A binder for this site on a putative GTPase from Micromonosporaceae has a mixed chemical problem to solve. The target's N-terminal segment offers exposed backbone groups, the neighbouring helices and loop offer leucine, isoleucine and proline side chains, and arginines and an aspartate lie among them. Covering the greasy parts must not leave the polar ones without partners.

Target sequence: MPLIRVVVLVGLFSAKVRDYQEQLDALERQVQALGIQVHGRFVQRRGISAGGVRLLTSPLSRRFLLGPGKLEQVVAACEAGNVDAVVFINELTTHQARSLTIRLGRPALTRADVIRSASGRLC

Starting minibinder, 65 residues: DESGETFVEENEAEKSITILRNGKLEKVKVARLARLGERRWAFYREKGRWAYVELDKDFNLVAAN

Here is the predicted structure of the unmutated complex.
Amino acid sequence: MPLIRVVVLVGLFSAKVRDYQEQLDALERQVQALGIQVHGRFVQRRGISAGGVRLLTSPLSRRFLLGPGKLEQVVAACEAGNVDAVVFINELTTHQARSLTIRLGRPALTRADVIRSASGRLC
Amino acid sequence: DESGETFVEENEAEKSITILRNGKLEKVKVARLARLGERRWAFYREKGRWAYVELDKDFNLVAAN
């Protein structure tokens, strides 16, 4: 059976998060510890609502996490690079994970999935 | 288990799975396979869209919908 060998990393970060590159570096190391190559990274930054009260009901955000333009870029990169899976640093709802897996035609994995697999390998 | 259960029958020459849909067995070609640890994904095309099933190491369905 073909192992997942090559992935891309994806993260959606608040504009207030300044250490997102360090977080992606850490995720990359965890992925590499499984013998998986990282083909690239995709980052989407989002503005923070002022005033604390905001209607956060974007159907695309709830379904796919990412905006449609960024998601299309990820899909295209996966095709061009023969990427086996996509690893999100964000937690995904069950609905998001399934919707992304369908849209990508590849597993949509999270950091928790990587950690869980590493635990079985006793890194 | 649901009435729409999927049977997995892997043929090295054909790479297909059999699904049960509306009381009928339908054989579909697997376009992509992926494995991470004991988790497996089998992807197939359905009317121009991706579809998939997730399987365990013994090729049983994981968490039927």

All structures and binding outcomes here were predicted by computation, and none was measured. At the start, the binder's fourth strand paired with the target's N-terminal segment, while its fifth and sixth strands covered the surface around target Gly105.

## Trial 1: E5I

E5I made the design more likely to bind, by the model, and became the baseline. Neither glutamate nor isoleucine at this binder loop position had a lasting contact with the target. Binder Asn65 did gain contact with target Ile102, but nothing at the substituted position explained the improvement.

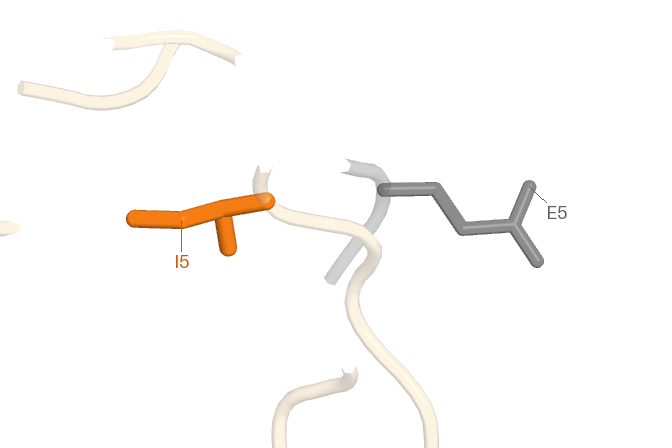
The E5I site, with the old binder laid onto the new pose, the old side chain gray and the new one orange; no target residue (otherwise blue) is near enough to draw. The close-ups each come from a single predicted structure, whose polar contacts are dashed; the text counts only contacts that most of the models share.

## Trial 2: L36V

With L36V, in strand 4, predicted binding became less likely, so leucine stayed. It had rested against target Leu109 and Ser117, whereas valine met Ile4 and Leu109. Neighbouring contacts also gave way, including the backbone hydrogen bond from binder Arg35 to target Pro2. The shorter side chain may have shifted the strand as it settled.

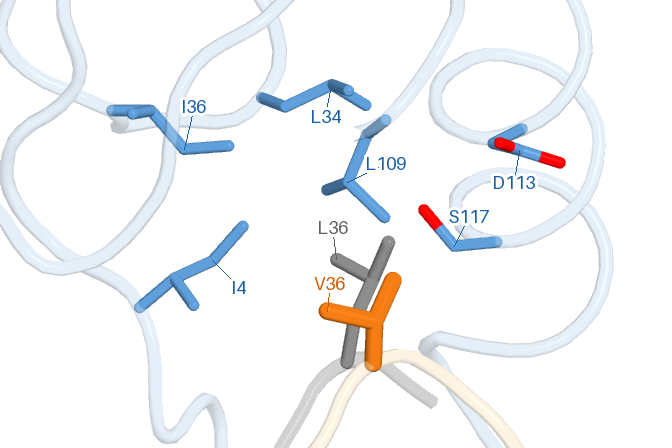
L36V among target Ile4, Leu109, Asp113 and Ser117.

## Trial 3: L33Q

L33Q, also in strand 4, left the modelled chance of binding about the same and was not kept. Leucine had covered target Met1 and Pro2, while glutamine retained only Pro2. The position apparently tolerated a polar group.

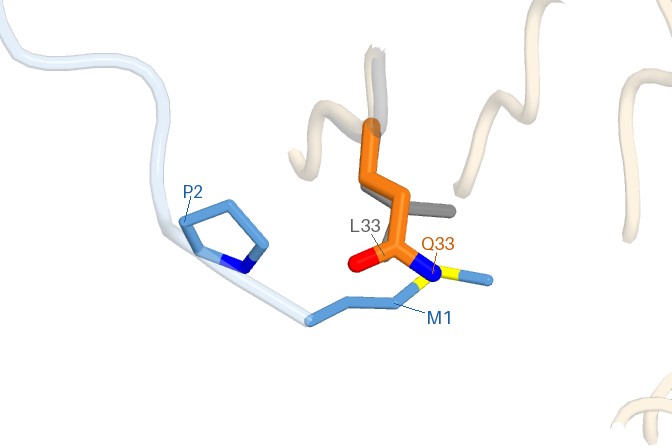
L33Q beside target Met1 and Pro2.

## Trial 4: F43S

The model rated F43S, in strand 5, less likely to bind, and it was dropped. The phenyl ring had lain across target Thr101, Gly105, Arg106 and Pro107. Serine offered just a hydrogen bond to the Gly105 backbone, and binder Arg32 lost its own bond to that residue. The new bond was probably poor compensation for so much uncovered surface.

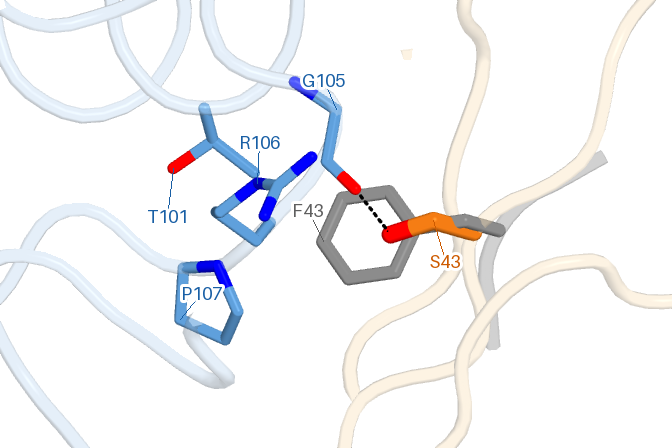
F43S with target Thr101, Gly105, Arg106 and Pro107.

## Trial 5: Y52F

Y52F, in strand 6, made no real difference to the prediction, and the baseline kept tyrosine. Either ring sat against target Thr101 and Ile102, suggesting that the hydroxyl added little.

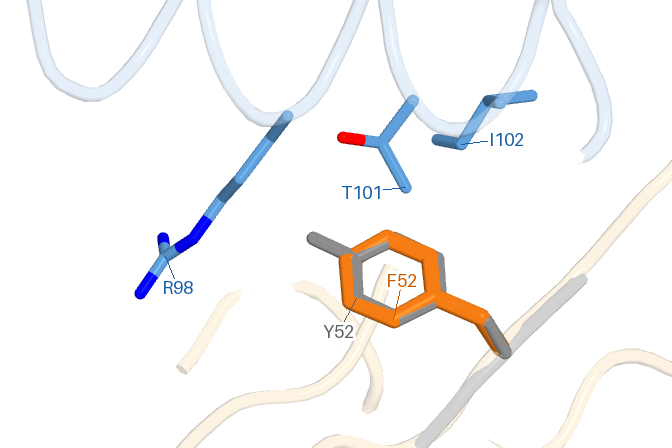
Y52F near target Arg98, Thr101 and Ile102.

## Trial 6: F43I

By the model, F43I was about as likely to bind as the baseline, which stood unchanged. Isoleucine lost target Thr101 but still covered Gly105, Arg106 and Pro107, and binder Tyr52 picked up target Arg98. Taken with the serine result, this suggested that nonpolar bulk mattered more here than aromaticity.

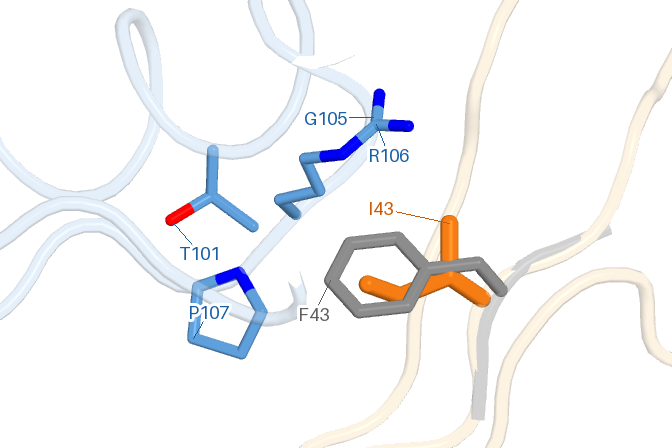
F43I facing target Thr101, Gly105, Arg106 and Pro107.

## Trial 7: L33Y

The computed likelihood of binding held roughly level with L33Y, and leucine remained. Tyrosine contacted target Met1 and Pro2 just as leucine had, so its larger side chain found no new partner.

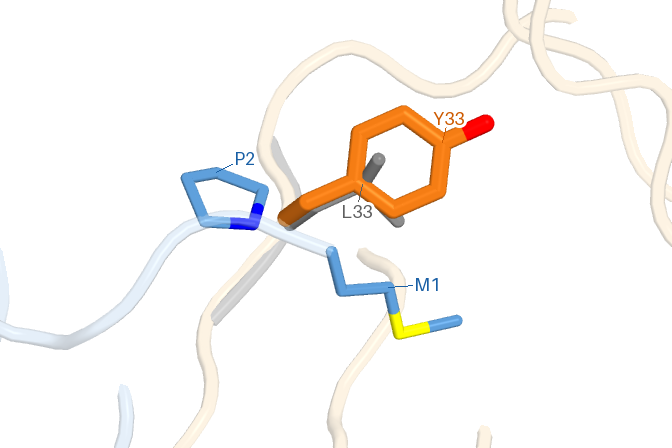
L33Y next to target Met1 and Pro2.

## Trial 8: R39Y

R39Y, in strand 5, came out less likely to bind in the model and was set aside. Arginine had formed a salt bridge with target Asp113, despite the nearby positive charge of target Arg116. Tyrosine lay against target Leu122 instead, a contact that seemingly could not replace the charge pair.

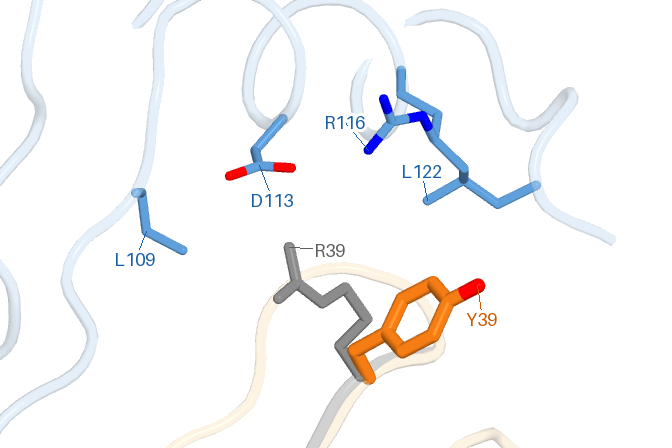
R39Y with target Leu109, Asp113, Arg116 and Leu122.

## Trial 9: R32D

After R32D, in strand 4, the design was far less likely to bind, by the model, and the baseline stood. Arginine had hydrogen-bonded to the backbone of target Gly105 and leaned against target Arg106. Aspartate might have been expected to suit that positive neighbour, yet the variant could not be placed reliably on the target. Losing arginine's reach and hydrogen-bond donors was a plausible cause.

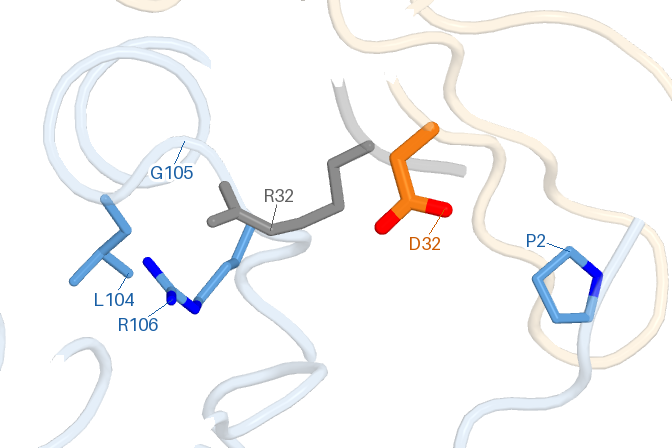
The R32D variant laid onto the earlier pose, near target Pro2, Leu104, Gly105 and Arg106.

## Trial 10: R39Q

R39Q lowered the predicted likelihood of binding and was not carried forward. Glutamine only grazed target Asp113 and Arg116, and the salt bridge was gone, as were contacts from binder Leu33 and Arg35 to target Met1. An aromatic and a polar replacement had now both fallen short, pointing to the positive charge as the useful feature.

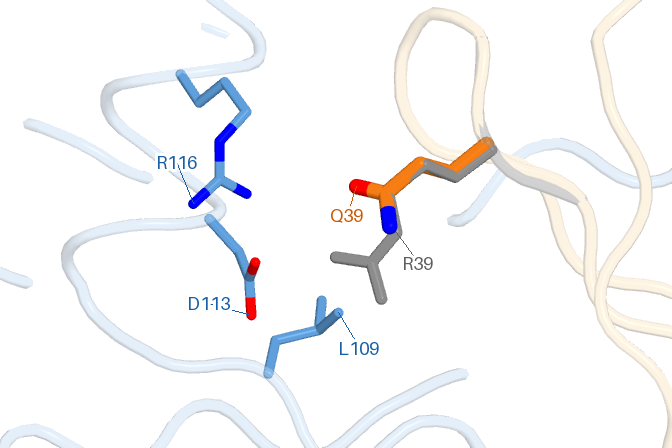
R39Q beside target Leu109, Asp113 and Arg116.

## Trial 11: F43Y

Binding was less likely with F43Y, according to the model, so phenylalanine stayed. Tyrosine preserved the ring's contacts and added hydrogen bonds to target Thr101 and the backbone of target Arg106, so the contacts alone did not explain the decline. Stripping water from a hydroxyl may have cost more than the bonds repaid, which would also fit serine's decline and the tolerance of isoleucine.

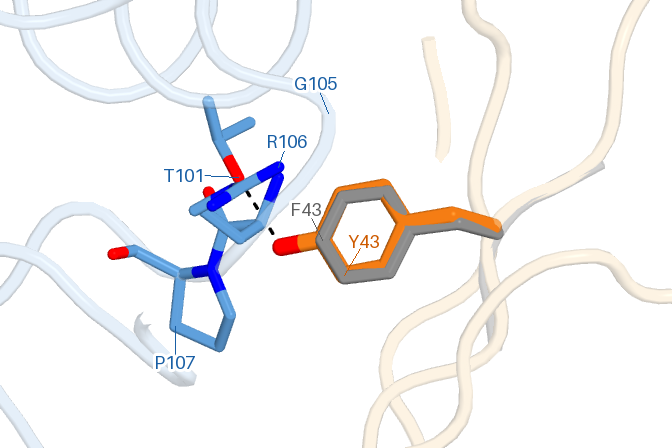
F43Y against target Thr101, Gly105, Arg106 and Pro107.

## Trial 12: R32I

The model judged R32I far less likely to bind, and arginine was retained. In place of the arrangement at target Gly105 and Arg106, there was again no dependable bound structure to inspect. Since a neutral side chain also fared badly, the trouble with aspartate probably went beyond its negative charge: neither replacement could donate arginine's side-chain hydrogen bond.

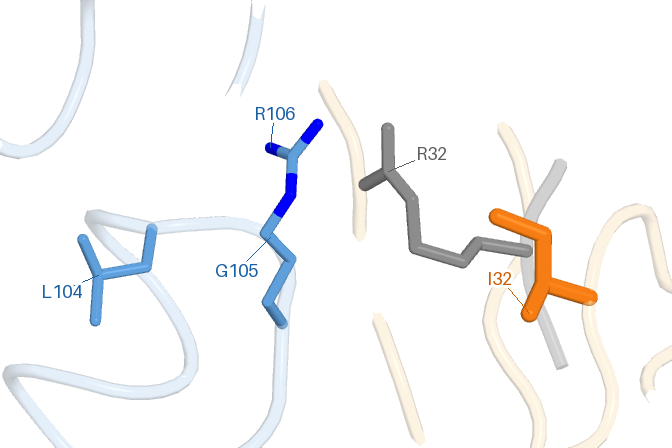
The R32I variant laid onto the earlier pose, beside target Leu104, Gly105 and Arg106.

## Trial 13: L33F

L33F was more likely to bind, by the model, and joined E5I in the baseline. Like leucine, phenylalanine covered target Met1 and Pro2. Elsewhere, binder Glu10 now touched Met1, binder Glu12 hydrogen-bonded to the Met1 backbone, and binder Asn65 reached target Arg98. Aromatic faces suit methionine and proline, but tyrosine had brought no gain, so any advantage seemed particular to the wholly nonpolar ring.

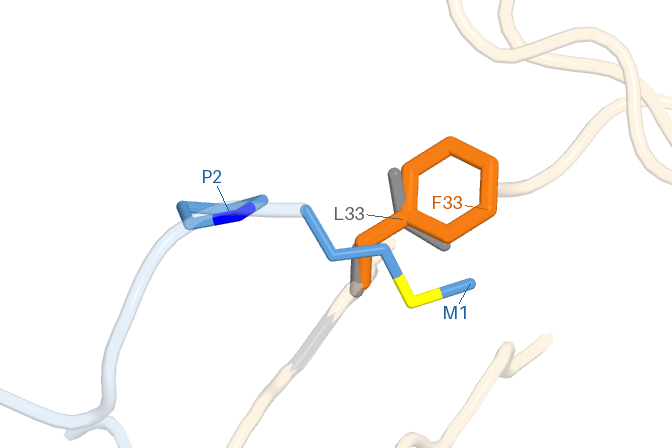
L33F alongside target Met1 and Pro2.

## Trial 14: E10V

E10V, in strand 1, raised the modelled likelihood of binding and was carried into the baseline. Glutamate had lain against target Met1, whereas valine scarcely reached it, and binder Arg35 also lost some contact with Met1. These changes did not account for the gain. Valine favors strands and may have steadied the binder's own sheet.

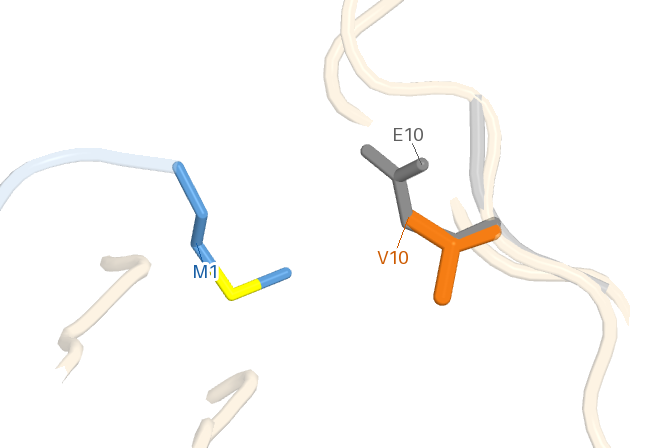
E10V near target Met1.

## Trial 15: W41D

With W41D, in strand 5, predicted binding became far less likely, and the substitution was discarded. Tryptophan had covered target Pro107 and Leu109, while aspartate only brushed target Met1 and Pro107. The salt bridge between binder Arg39 and target Asp113 disappeared too. A small, charged side chain presumably left the hydrophobic patch bare and unsettled the neighbouring charge pair.

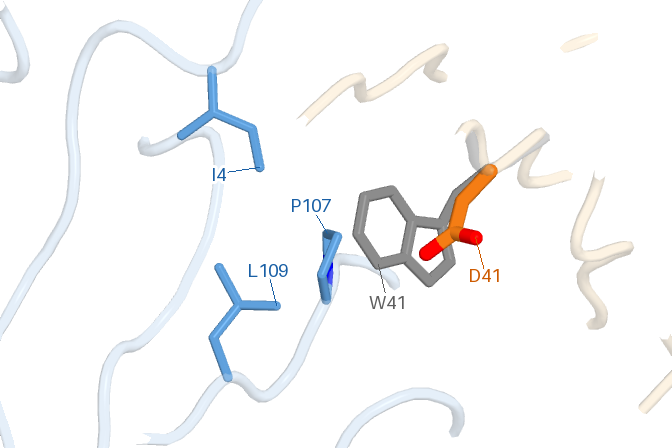
W41D with target Ile4, Pro107 and Leu109.

## Trial 16: Y52F

Repeated on the baseline carrying L33F and E10V, Y52F again left the design about as likely to bind in the model, and was not adopted. Contacts with target Thr101 and Ile102 persisted, so the hydroxyl looked dispensable in both backgrounds.

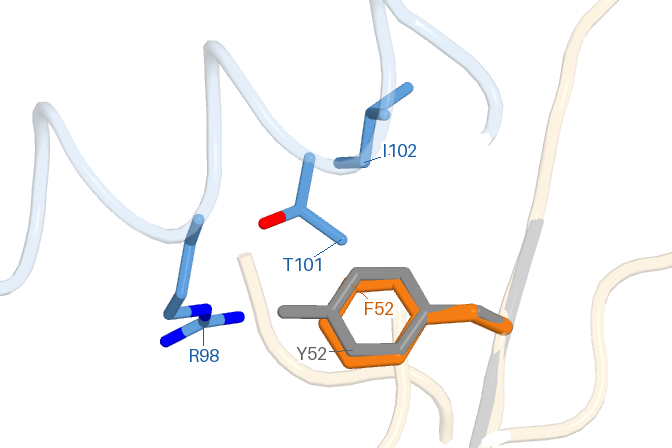
Y52F beside target Arg98, Thr101 and Ile102.

## Trial 17: L36N

L36N gave a design less likely to bind, by the model, and leucine remained. Asparagine touched target Ile4 and Leu109 and replaced leucine's contact with target Ser117 by a hydrogen bond. As with valine, binder Ala34 lost contact with target Ile4. Together the variants suggested that both leucine's shape and its nonpolar character counted.

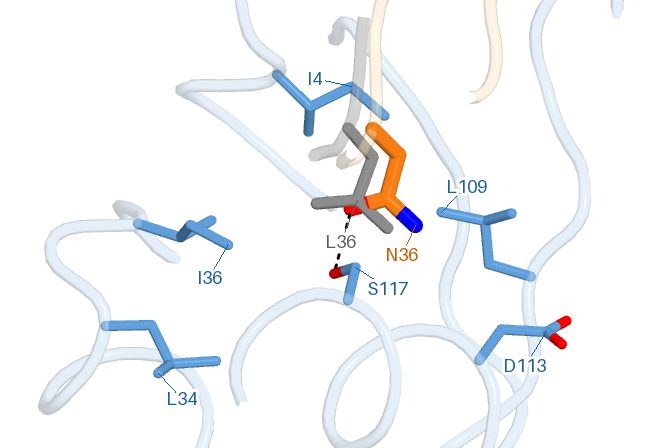
L36N among target Ile4, Leu109, Asp113 and Ser117.

## The final design and what the target wants

The best design carried E5I, E10V and L33F. By the model, it was far more likely to bind than the start, and its interface was predicted with confidence.

Final sequence: DESGITFVEVNEAEKSITILRNGKLEKVKVARFARLGERRWAFYREKGRWAYVELDKDFNLVAAN

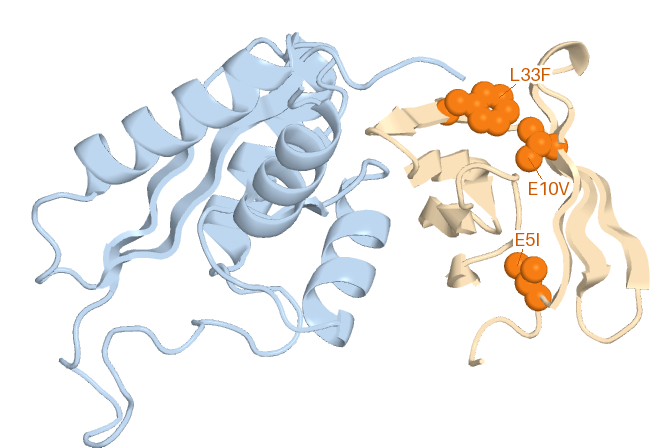
The final complex, with the target pale blue, the binder pale orange and side chains that differ from the start shown as orange spheres.

The predictions favored a hydrophobic sheet face held by a few well-placed polar contacts. On the binder, they favored tryptophan at 41 over target Pro107 and Leu109, leucine at 36 against target Leu109 and Ser117, and phenylalanine or isoleucine at 43 over the target's Gly105 loop. Position 33 was tolerant but did best with phenylalanine, and either tyrosine or phenylalanine served at 52. Arginine was preferred at 32, bonding to the backbone of target Gly105, and at 39, pairing with target Asp113.

Binder Arg35 paired its backbone with target Pro2 and Ile4, and binder Trp50 covered target Ile102 and Gly105, though neither position was varied. Isoleucine at binder position 5 and valine at 10 helped with little or no direct contact.

The predictions argued against removing binder Arg32 or Arg39 merely because a like charge lay nearby, shrinking position 36, or placing an acid at 41. They also disfavored polar side chains at 36 and 43, even those that made new hydrogen bonds.